Fv design against a bacterial LprI-like domain

The target, the N-terminal domain of a bacterial lysozyme inhibitor LprI-like protein: MRFPMTASLSRGLSAALLTALAALPLTLHAQAGAACDPASTAAASRNACAVQAFQEADTALNIRYLDVMQQLPQGKRTGLRHDQNGWIKGRTARCKAATRDSETQPEGPRLYHDCLTAATQERMQALERWLQH

The starting Fv: VH: EVQLVESGGGLVQPGGSLRLSCAASGFTSKRGMTHWVRQAPGKGLEWVGAIYPGNGNTNYADSVKGRFTISADTSKNTAYLQMNSLRAEDTAVYYCARPDPKNKPLQFAYWGQGTLVTVSS VL: DIQMTQSPSSLSASVGDRVTITCRASQVRQKVLAWYQQKPGKAPKLLIYANYFLQSGVPSRFSGSGSGTDFTLTISSLQPEDFATYYCQQIDVDGNTFGQGTKVEIK

Folding the sequences together gives this model.
């Protein structure tokens, strides 16, 4: 029960091999750092574009939230803060559930972020209702 | 050209008072909040408070509530920081800052040069 | 109450290095985060607004990223003019919190 040849191989190769193996799964499925090229049909690029679209929608929502909070009387701000924090957690849970079957597929990140974007855009209207009273 | 200029800093004894001004020029909008941010010597940035000039709403950091008052004169495009009951720990460079009005978050795109307040016996 | 913790508090790097600064919020909540650069004797300068976006006039070597409680400022290739202290900021209407700062020294 010795591992002599494979053990000595692992000194230089296993460090590179372990690094390569760890990088391969992450680089194949975790494309958060990839560039968004709208002309590309590559899954990594389409995933990156979906992440960017979500970042833009989330930013727009965050700007609207702060604008609404600024206009609310102090006594109503705690209510909106709690509502928004709970909604954010619900958005995550809902979109994880909705895209669970695709999460290991190449397009998984895109489908997840598309769900987040749609939910985020829908939330904009709910924020407006806080000002109507 | 957009500009914010603080003035009114100086040396004051503990327990004393001082009024700072933040004069704004070149802005096309007068509805952005004016913020006060301070920086003690060798230390980091600390938000002090803000005023929304449209309705006069103000907000303050806990460290200055009850001692500092922010006001504005929109006809002069100027905000003021009235500091009372000053303490040694209020010694800092005081900046005024404004967000960019083009639908950006309340994040400080414009800053003045700062004015030094020293609270010392 | 939100606390913002920056790391590292200081670093030394060479021109051309990739530099990463992290800002961590003490709890998850609605996030509007900015990054500022401050050079000695000068007012802070806005670099990144709304978590991700470059302020006008900021070089493209700067980028913001992050989610949840962890946010990162990256300088992809450090330049001599990037010697400064960097601050993150979480903004809310009735409360604002800066990180304690990260001093970047060029060597």
């Amino acid at each position: 029960m010795r591992f002599p040849m494979t053990a000595s191989l692992s000194r230089g190769l296993s460090a590179a091999l372990l690094t390569a193996l760890a990088a391969l799964p992450l680089t194949l499925h975790a494309q958060a750092g990839a560039a968004c090229d709208p002309a590309s049909t590559a899954a990594a690029s389409r995933n990156a574009c979906a992440v960017q679209a979500f970042q833009e929608a989330d930013t727009a929502l965050n700007i609207r939230y702060l604008d609404v909070m600024q206009q609310l009387p102090q006594g109503k701000r705690t209510g909106l803060r709690h509502d928004q924090n709970g909604w954010i957690k619900g958005r995550t849970a809902r979109c994880k559930a909705a895209t669970r079957d695709s999460e290991t597929q190449p397009e998984g990140p895109r489908l997840y972020h598309d769900c987040l974007t749609a939910a985020t855009q829908e939330r904009m209207q709910a924020l407006e209702r806080w000002l109507q009273h | 050209e957009v500009q914010l200029v603080e003035s009114g800093g100086g040396l004051v004894q503990p327990g004393g008072s001082l009024r700072l001004s933040c004069a704004a020029s070149g802005f096309t909008s007068k509805r952005g909040m004016t913020h006060w941010v301070r920086q003690a010597p060798g230390k980091g940035l600390e938000w002090v408070g803000a005023i929304y000039p449209g309705n006069g709403n103000t907000n303050y950091a806990d460290s200055v509530k009850g001692r500092f008052t922010i006001s504005a004169d929109t006809s002069k495009n100027t905000a003021y920081l009235q500091m009372n009951s000053l303490r040694a720990e209020d010694t800092a460079v005081y900046y005024c800052a404004r967000p960019d009005p083009k639908n950006k978050p309340l994040q400080f795109a414009y800053w003045g040069q700062g004015t030094l307040v020293t609270v010392s016996s | 109450d939100i606390q913002m913790t920056q790391s590292p508090s200081s670093l030394s790097a060479s021109v051309g290095d990739r530099v990463t600064i992290t800002c961590r919020a003490s709890q998850v909540r609605q996030k509007v985060l900015a990054w500022y650069q401050q050079k000695p004797g000068k007012a802070p300068k806005l670099l990144i607004y709304a978590n991700y976006f470059l302020q006008s006039g900021v070089p493209s070597r700067f980028s913001g990223s992050g989610s949840g409680t962890d946010f990162t400022l990256t300088i992809s290739s450090l330049q001599p003019e990037d010697f400064a202290t960097y601050y993150c900021q979480q903004i809310d209407v009735d409360g604002n919190t800066f990180g304690q700062g990260t001093k970047v020294e060029i060597k």

The site is a mostly helical surface running from about Q55 to I88 of the target, where hydrophobic I63, L66 and M69 lie among polar and charged side chains. At the start, VL makes most of the contacts, from Q55 along to R81, while VH touches I63 and Q70. Binder residues are labelled VH or VL and numbered sequentially along each chain, not by an antibody scheme; unlabelled residues belong to the target. Every structure and every effect on binding described here comes from computation, not experiment.

Trial 1. The starting design, the current lead, takes three VL substitutions: F to R at position 53, I to R at position 91 and V to I at position 93. VL F53 rests on T59, VL I91 grazes L66, and VL V93 packs against L66, M69 and Q70. In silico, the variant's affinity declines, and the lead stays. No reliable pose emerges, so the new contacts are unknown. An arginine beside hydrophobic L66 may be costly, but any of the three could be responsible.

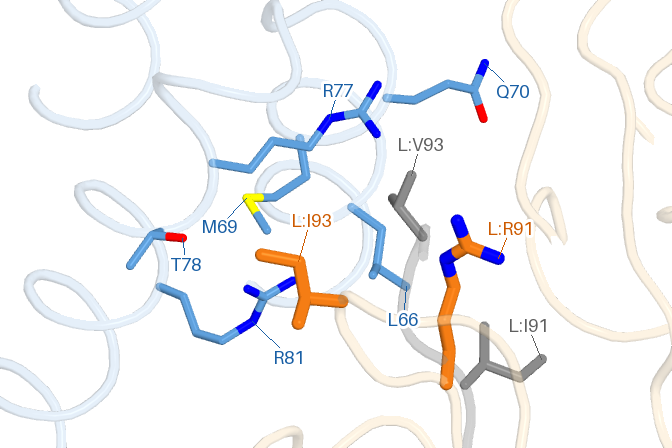
VL V93I and I91R laid onto the lead's pose near L66, M69 and Q70, with old side chains gray, new ones orange and target residues blue. These views use one predicted model apiece and draw its polar contacts as dashes; the text goes by what most predictions agree on, which may be fewer bonds.

Trial 2. In CDR-L3, D goes to V at position 92 and D to N at position 94. Both VL aspartates form salt bridges with R81. With these applied, predicted binding is reduced, and the pair is dropped. The model cannot place the variant with confidence. A plausible reason is that the loop has lost the negative charge that paired with R81.

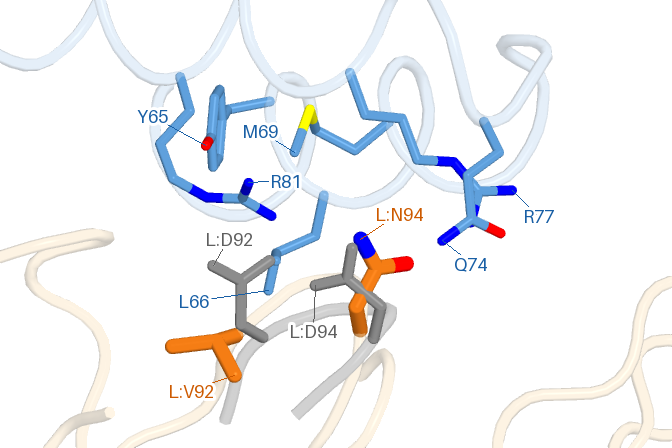
VL D92V and D94N laid onto the lead's pose, with M69, R77 and R81 nearby.

Trial 3. The VL substitutions are I to G at position 91, which lightly touches L66, and D to L at position 94, which pairs with R81. The sequence is predicted to bind about as tightly as the current lead and is not adopted. VL G91 makes no lasting contact, while VL L94 packs on M69, R77 and R81. The pose shifts, separating VL Q30 from N62 and VL V32 from L66. The VL D94 salt bridge looks dispensable here, perhaps because new packing compensates and VL D92 still supplies an acid.

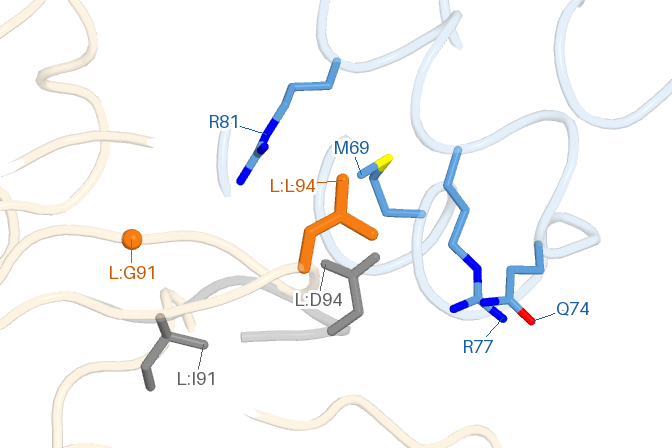
VL D94L and I91G, shown with M69, Q74, R77 and R81.

Trial 4. VL takes Q to W at position 30 and V to L at position 93. VL Q30 hydrogen-bonds to N62 and packs on N62 and Y65; VL V93 lies against L66, M69 and Q70. Computed affinity falls below that of the current lead, which is retained. There is no dependable pose to inspect. Both replacements are larger, so crowding against the helix is possible, at either position.

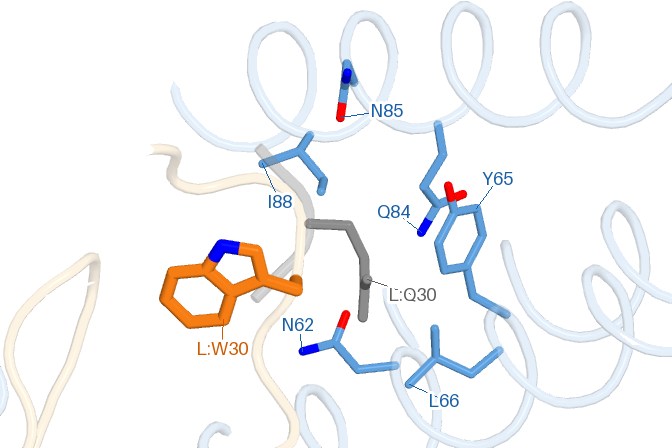
VL Q30W amid N62, Y65, L66 and N85.

Trial 5. The substitutions are L to R at VH position 106 and Y to F at VL position 52. VH L106 brushes L66 and Q70, and VL Y52 packs on Q55. Binding is expected to be maintained, and neither is carried forward. VH R106 finds no consistent partner, VL F52 still packs on Q55, and VL Q30 loses its hydrogen bond to N62. The ring seems sufficient for the Q55 contact, and the leucine probably had little to lose in this pose.

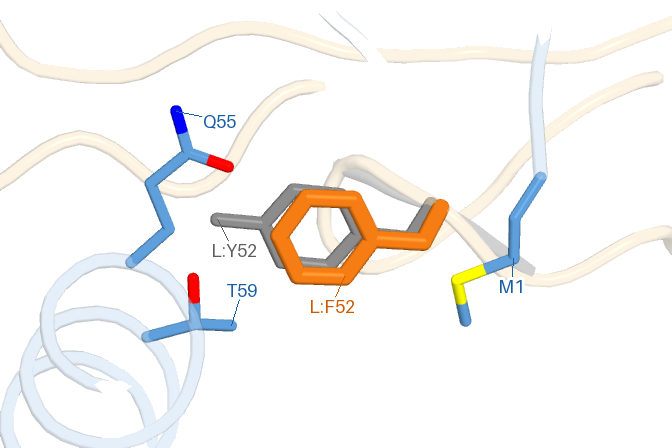
VL Y52F near Q55 and T59, with the old binder laid onto the new pose.

Trial 6. L goes to P at VH position 106, and R to L at VL position 29. The leucine is at the edge of L66 and Q70, and the arginine sits close to the like-charged R81. The variant's modelled affinity is on par with the current lead, so the lead stands. VH P106 packs on L66, and VL L29 has no stable contact. In the shifted pose, VH P105 leaves I63 and VL Q30 leaves N62. These losses may offset any benefit from the new packing and the removed repulsion.

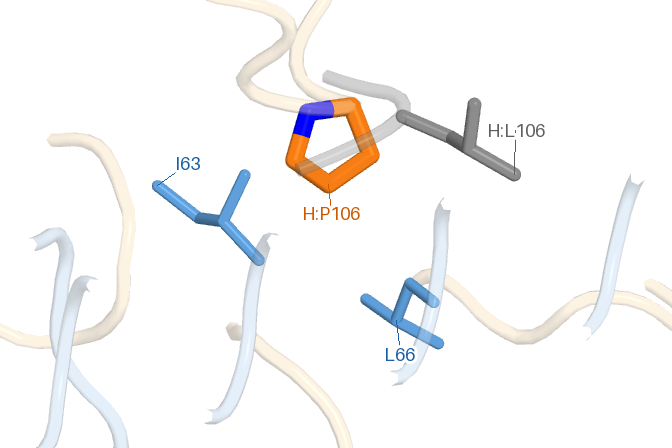
VH L106P beside I63 and L66, with the old binder laid onto the new pose.

Trial 7. In CDR-L1, Q goes to H at position 30 and V to T at position 32. VL Q30 engages N62 and Y65, and VL V32 packs on N62 and L66. The sequence is predicted to bind more loosely and is set aside. Its placement is too uncertain to give contacts. A rigid ring may fit poorly at position 30, or a hydroxyl may be unwelcome beside L66; the trial cannot separate the two.

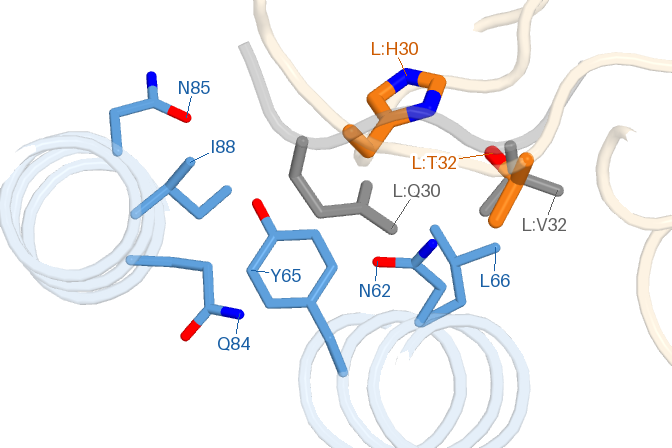
VL Q30H and V32T laid onto the lead's pose near N62, Y65 and L66.

Trial 8. VL takes Q to N at position 30 and V to P at position 93, replacing the glutamine on N62 and Y65 and the valine on L66, M69 and Q70. In silico, affinity is about level with the current lead, which remains the starting design. The pose moves, leaving VL N30 against L66 and VL P93 against M69. Compact side chains appear tolerable at both positions, even without the original hydrogen bond to N62.

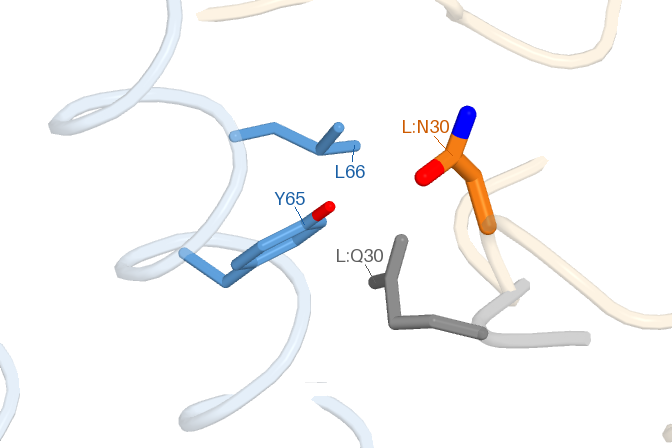
VL Q30N with Y65 and L66, the old binder laid onto the new pose.

Trial 9. Q to N at VL position 30 now comes with V to E at VL position 93, so the same contacts, from N62 to Q70, are in play. Predicted binding is enhanced, and this variant becomes the current lead. VL N30 again packs on L66. VL E93 packs on Y65 and M69, hydrogen-bonds to Y65 and forms a salt bridge with R81. As the pose shifts, VH Y52 and the backbone of VL D92 gain hydrogen bonds to Q70, and VH L106 meets D67; VL Y52 leaves Q55, and VL D94 loses its salt bridge. Only position 93 differs from trial 8, which points to the glutamate. Its methylenes can likely keep some of the valine's packing while its carboxylate reaches polar partners.

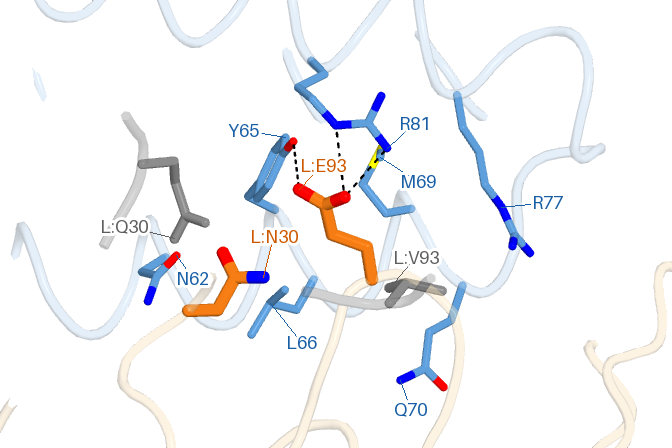
VL V93E and Q30N, shown with Y65, L66, M69 and R81.

Trial 10. The substitutions are Y to R at VH position 52 and Y to F at VL position 52. In the current lead, the VH tyrosine hydrogen-bonds to Q70 and packs on Q70 and Q71, while the VL tyrosine has no regular contact. The sequence is predicted to bind more tightly, and both substitutions are kept. VH R52 retains the Q70 hydrogen bond and Q71 packing and adds a salt bridge with D67. VL F52 just reaches Q55 and T59. The pose adjusts so that VH M33 packs on Q70 and VH N57 hydrogen-bonds to the backbone of Q70 and L72. VL R29 moves away from R81, VL N30 from L66, and VL V32 from I63. Charge pairing with D67 is an attractive explanation, though the phenylalanine may also contribute.

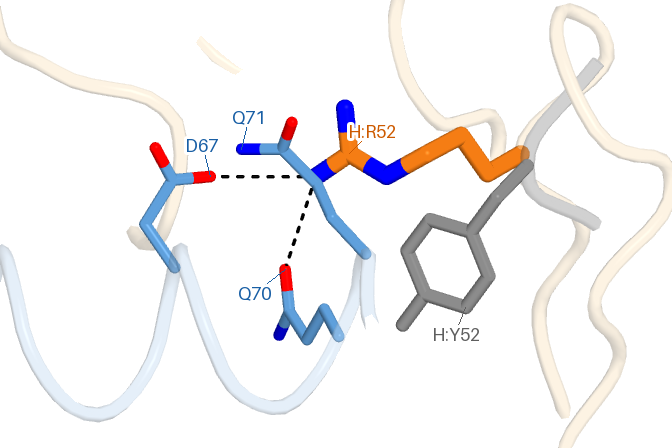
VH Y52R with D67, Q70 and Q71, the old binder laid onto the new pose.

Trial 11. N goes to G at VH position 103, and F to W at VL position 52. The asparagine has no lasting target contact, and the phenylalanine skims Q55 and T59. Computed affinity declines sharply, and the trial 10 design stays the lead. VH G103 is also out of contact, and VL W52 only grazes T59. The pose shifts: VL V32 gains packing on I63 and L66, but VL N30 loses its packing on Y65 and a hydrogen bond to N85, and VH N57 loses its bond to the Q70 backbone. The larger ring may displace the Fv, or glycine may loosen CDR-H3.

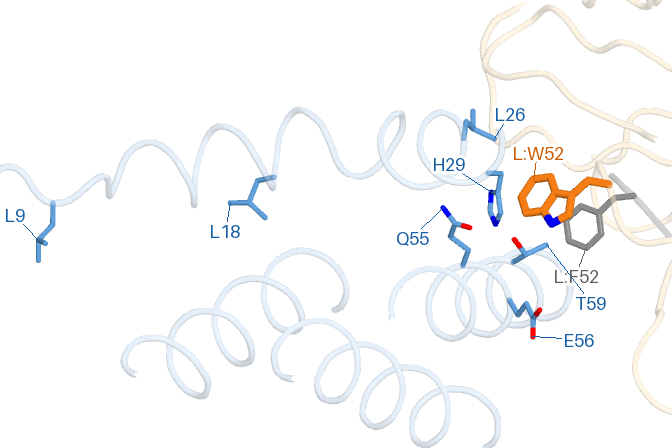
VL F52W near Q55, E56 and T59.

Trial 12. K goes to Y at VH position 104, which makes no consistent contact, and F to Y at VL position 52, at the fringe of Q55 and T59. With these applied, predicted binding is greatly reduced, and both are discarded. Each tyrosine contacts the target much as its predecessor did, so local contacts do not explain the drop. In the altered pose, VL V32 gains I63 and VL I91 and E93 gain L66, yet VL N30 again loses its bond to N85. That shared loss may matter. VL Y52 was present in earlier leads, and it cannot be blamed apart from the CDR-H3 change.

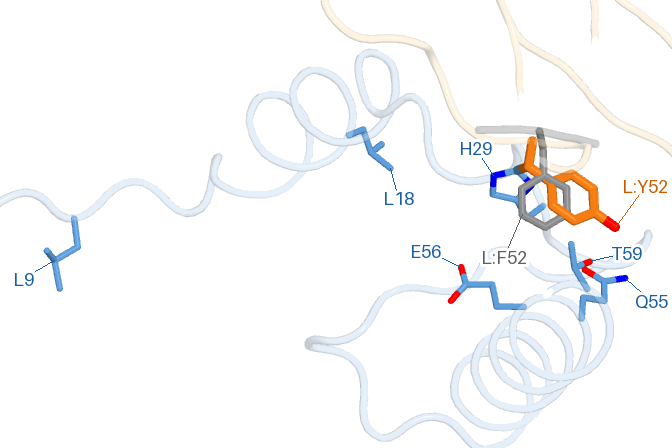
VL F52Y near Q55, E56 and T59.

Trial 13. The substitutions are T to F at VH position 58, R to L at VL position 29 and F to Y at VL position 53. VH T58 lightly touches Q74, VL R29 lightly touches I88, and VL F53 has no steady partner. The sequence is predicted to bind more tightly and becomes the current lead. VL L29 packs on I88, whereas VH F58 only brushes Q74 and VL Y53 only brushes E56. The hydrophobic match with I88 is the clearest candidate, though it is not isolated. The same leucine found no partner in trial 6, so its value probably depends on the pose.

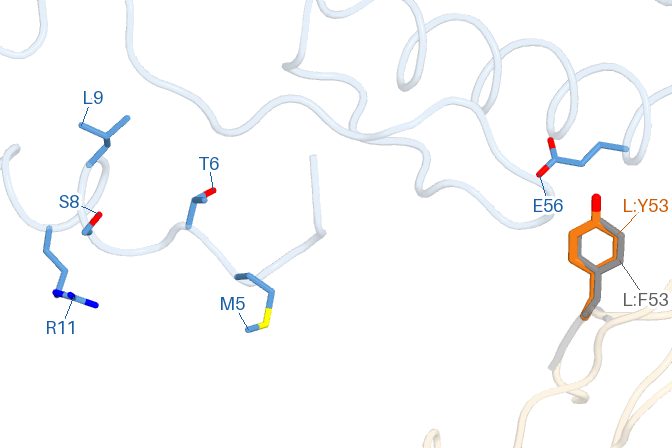
VL F53Y with E56 and the N-terminal target residues L9 and R11.

Trial 14. R goes to K at VH position 31, Q to E at VH position 107, and L to V at VL position 33. None of the old residues holds a contact with the target. In silico, affinity is on par with the current lead, and the substitutions are not kept. The new residues make no regular contacts either, which probably explains the lack of effect.

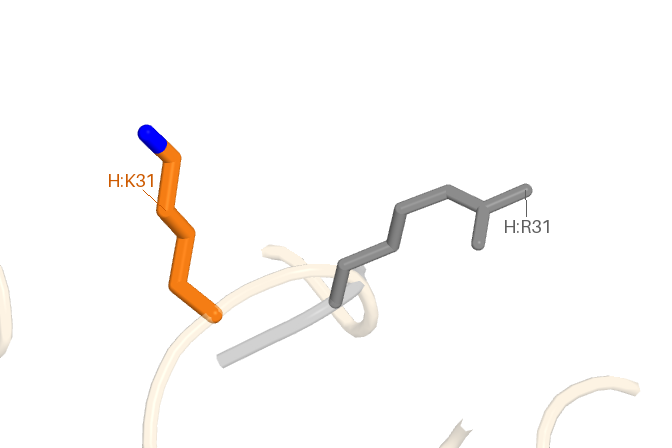
VH R31K, with no target residue close enough to be drawn.

The best design overall is that of trial 13, with a confidently modelled interface and predicted binding far better than at the start. It carries VH Y52R and T58F, and VL R29L, Q30N, Y52F, F53Y and V93E.

Its sequence: VH: EVQLVESGGGLVQPGGSLRLSCAASGFTSKRGMTHWVRQAPGKGLEWVGAIRPGNGNFNYADSVKGRFTISADTSKNTAYLQMNSLRAEDTAVYYCARPDPKNKPLQFAYWGQGTLVTVSS VL: DIQMTQSPSSLSASVGDRVTITCRASQVLNKVLAWYQQKPGKAPKLLIYANFYLQSGVPSRFSGSGSGTDFTLTISSLQPEDFATYYCQQIDEDGNTFGQGTKVEIK

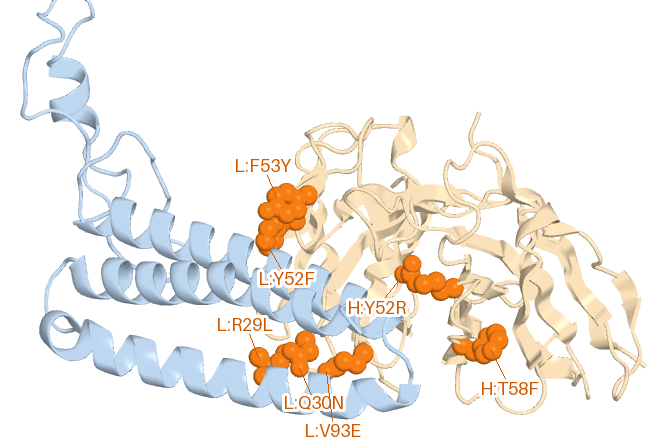
The whole final complex, with the target pale blue, the binder pale orange and side chains that differ from the start as orange spheres.

The predictions favor complementary charges on either side of a hydrophobic patch. R81 wants acids in CDR-L3: in the final model it pairs with VL E93 and D94, and VL E93 also engages Y65, M69 and R77. D67 suits a long basic side chain at VH position 52. Between them, VH P105 and L106 cover I63 and D67, with the leucine also on L66, and VH M33 rests on Q70.

Around this core, the models favor small amides as hydrogen-bonding partners: VH N55 and N57 for the backbone of Q71 and L72, VH N59 for R77, VL N30 for N85 and VL N51 for T59. The backbone of VL K31 and the side chain of VL V32 hold N62. Nonpolar side chains suit the two ends, with VL L29 on I88 and VL F52 on E56 and T59.

The predictions argue against removing the acids at VL positions 92 and 94 together. They also suggest caution with rings at VL position 30, larger aliphatic residues at VL position 93, and changes to VL F52 or to VH positions 103 and 104 in the later pose, although each of these was tested only alongside other substitutions. Extra packing on I63 and L66 does not rescue predicted binding in the variants that lose the hydrogen bond to N85.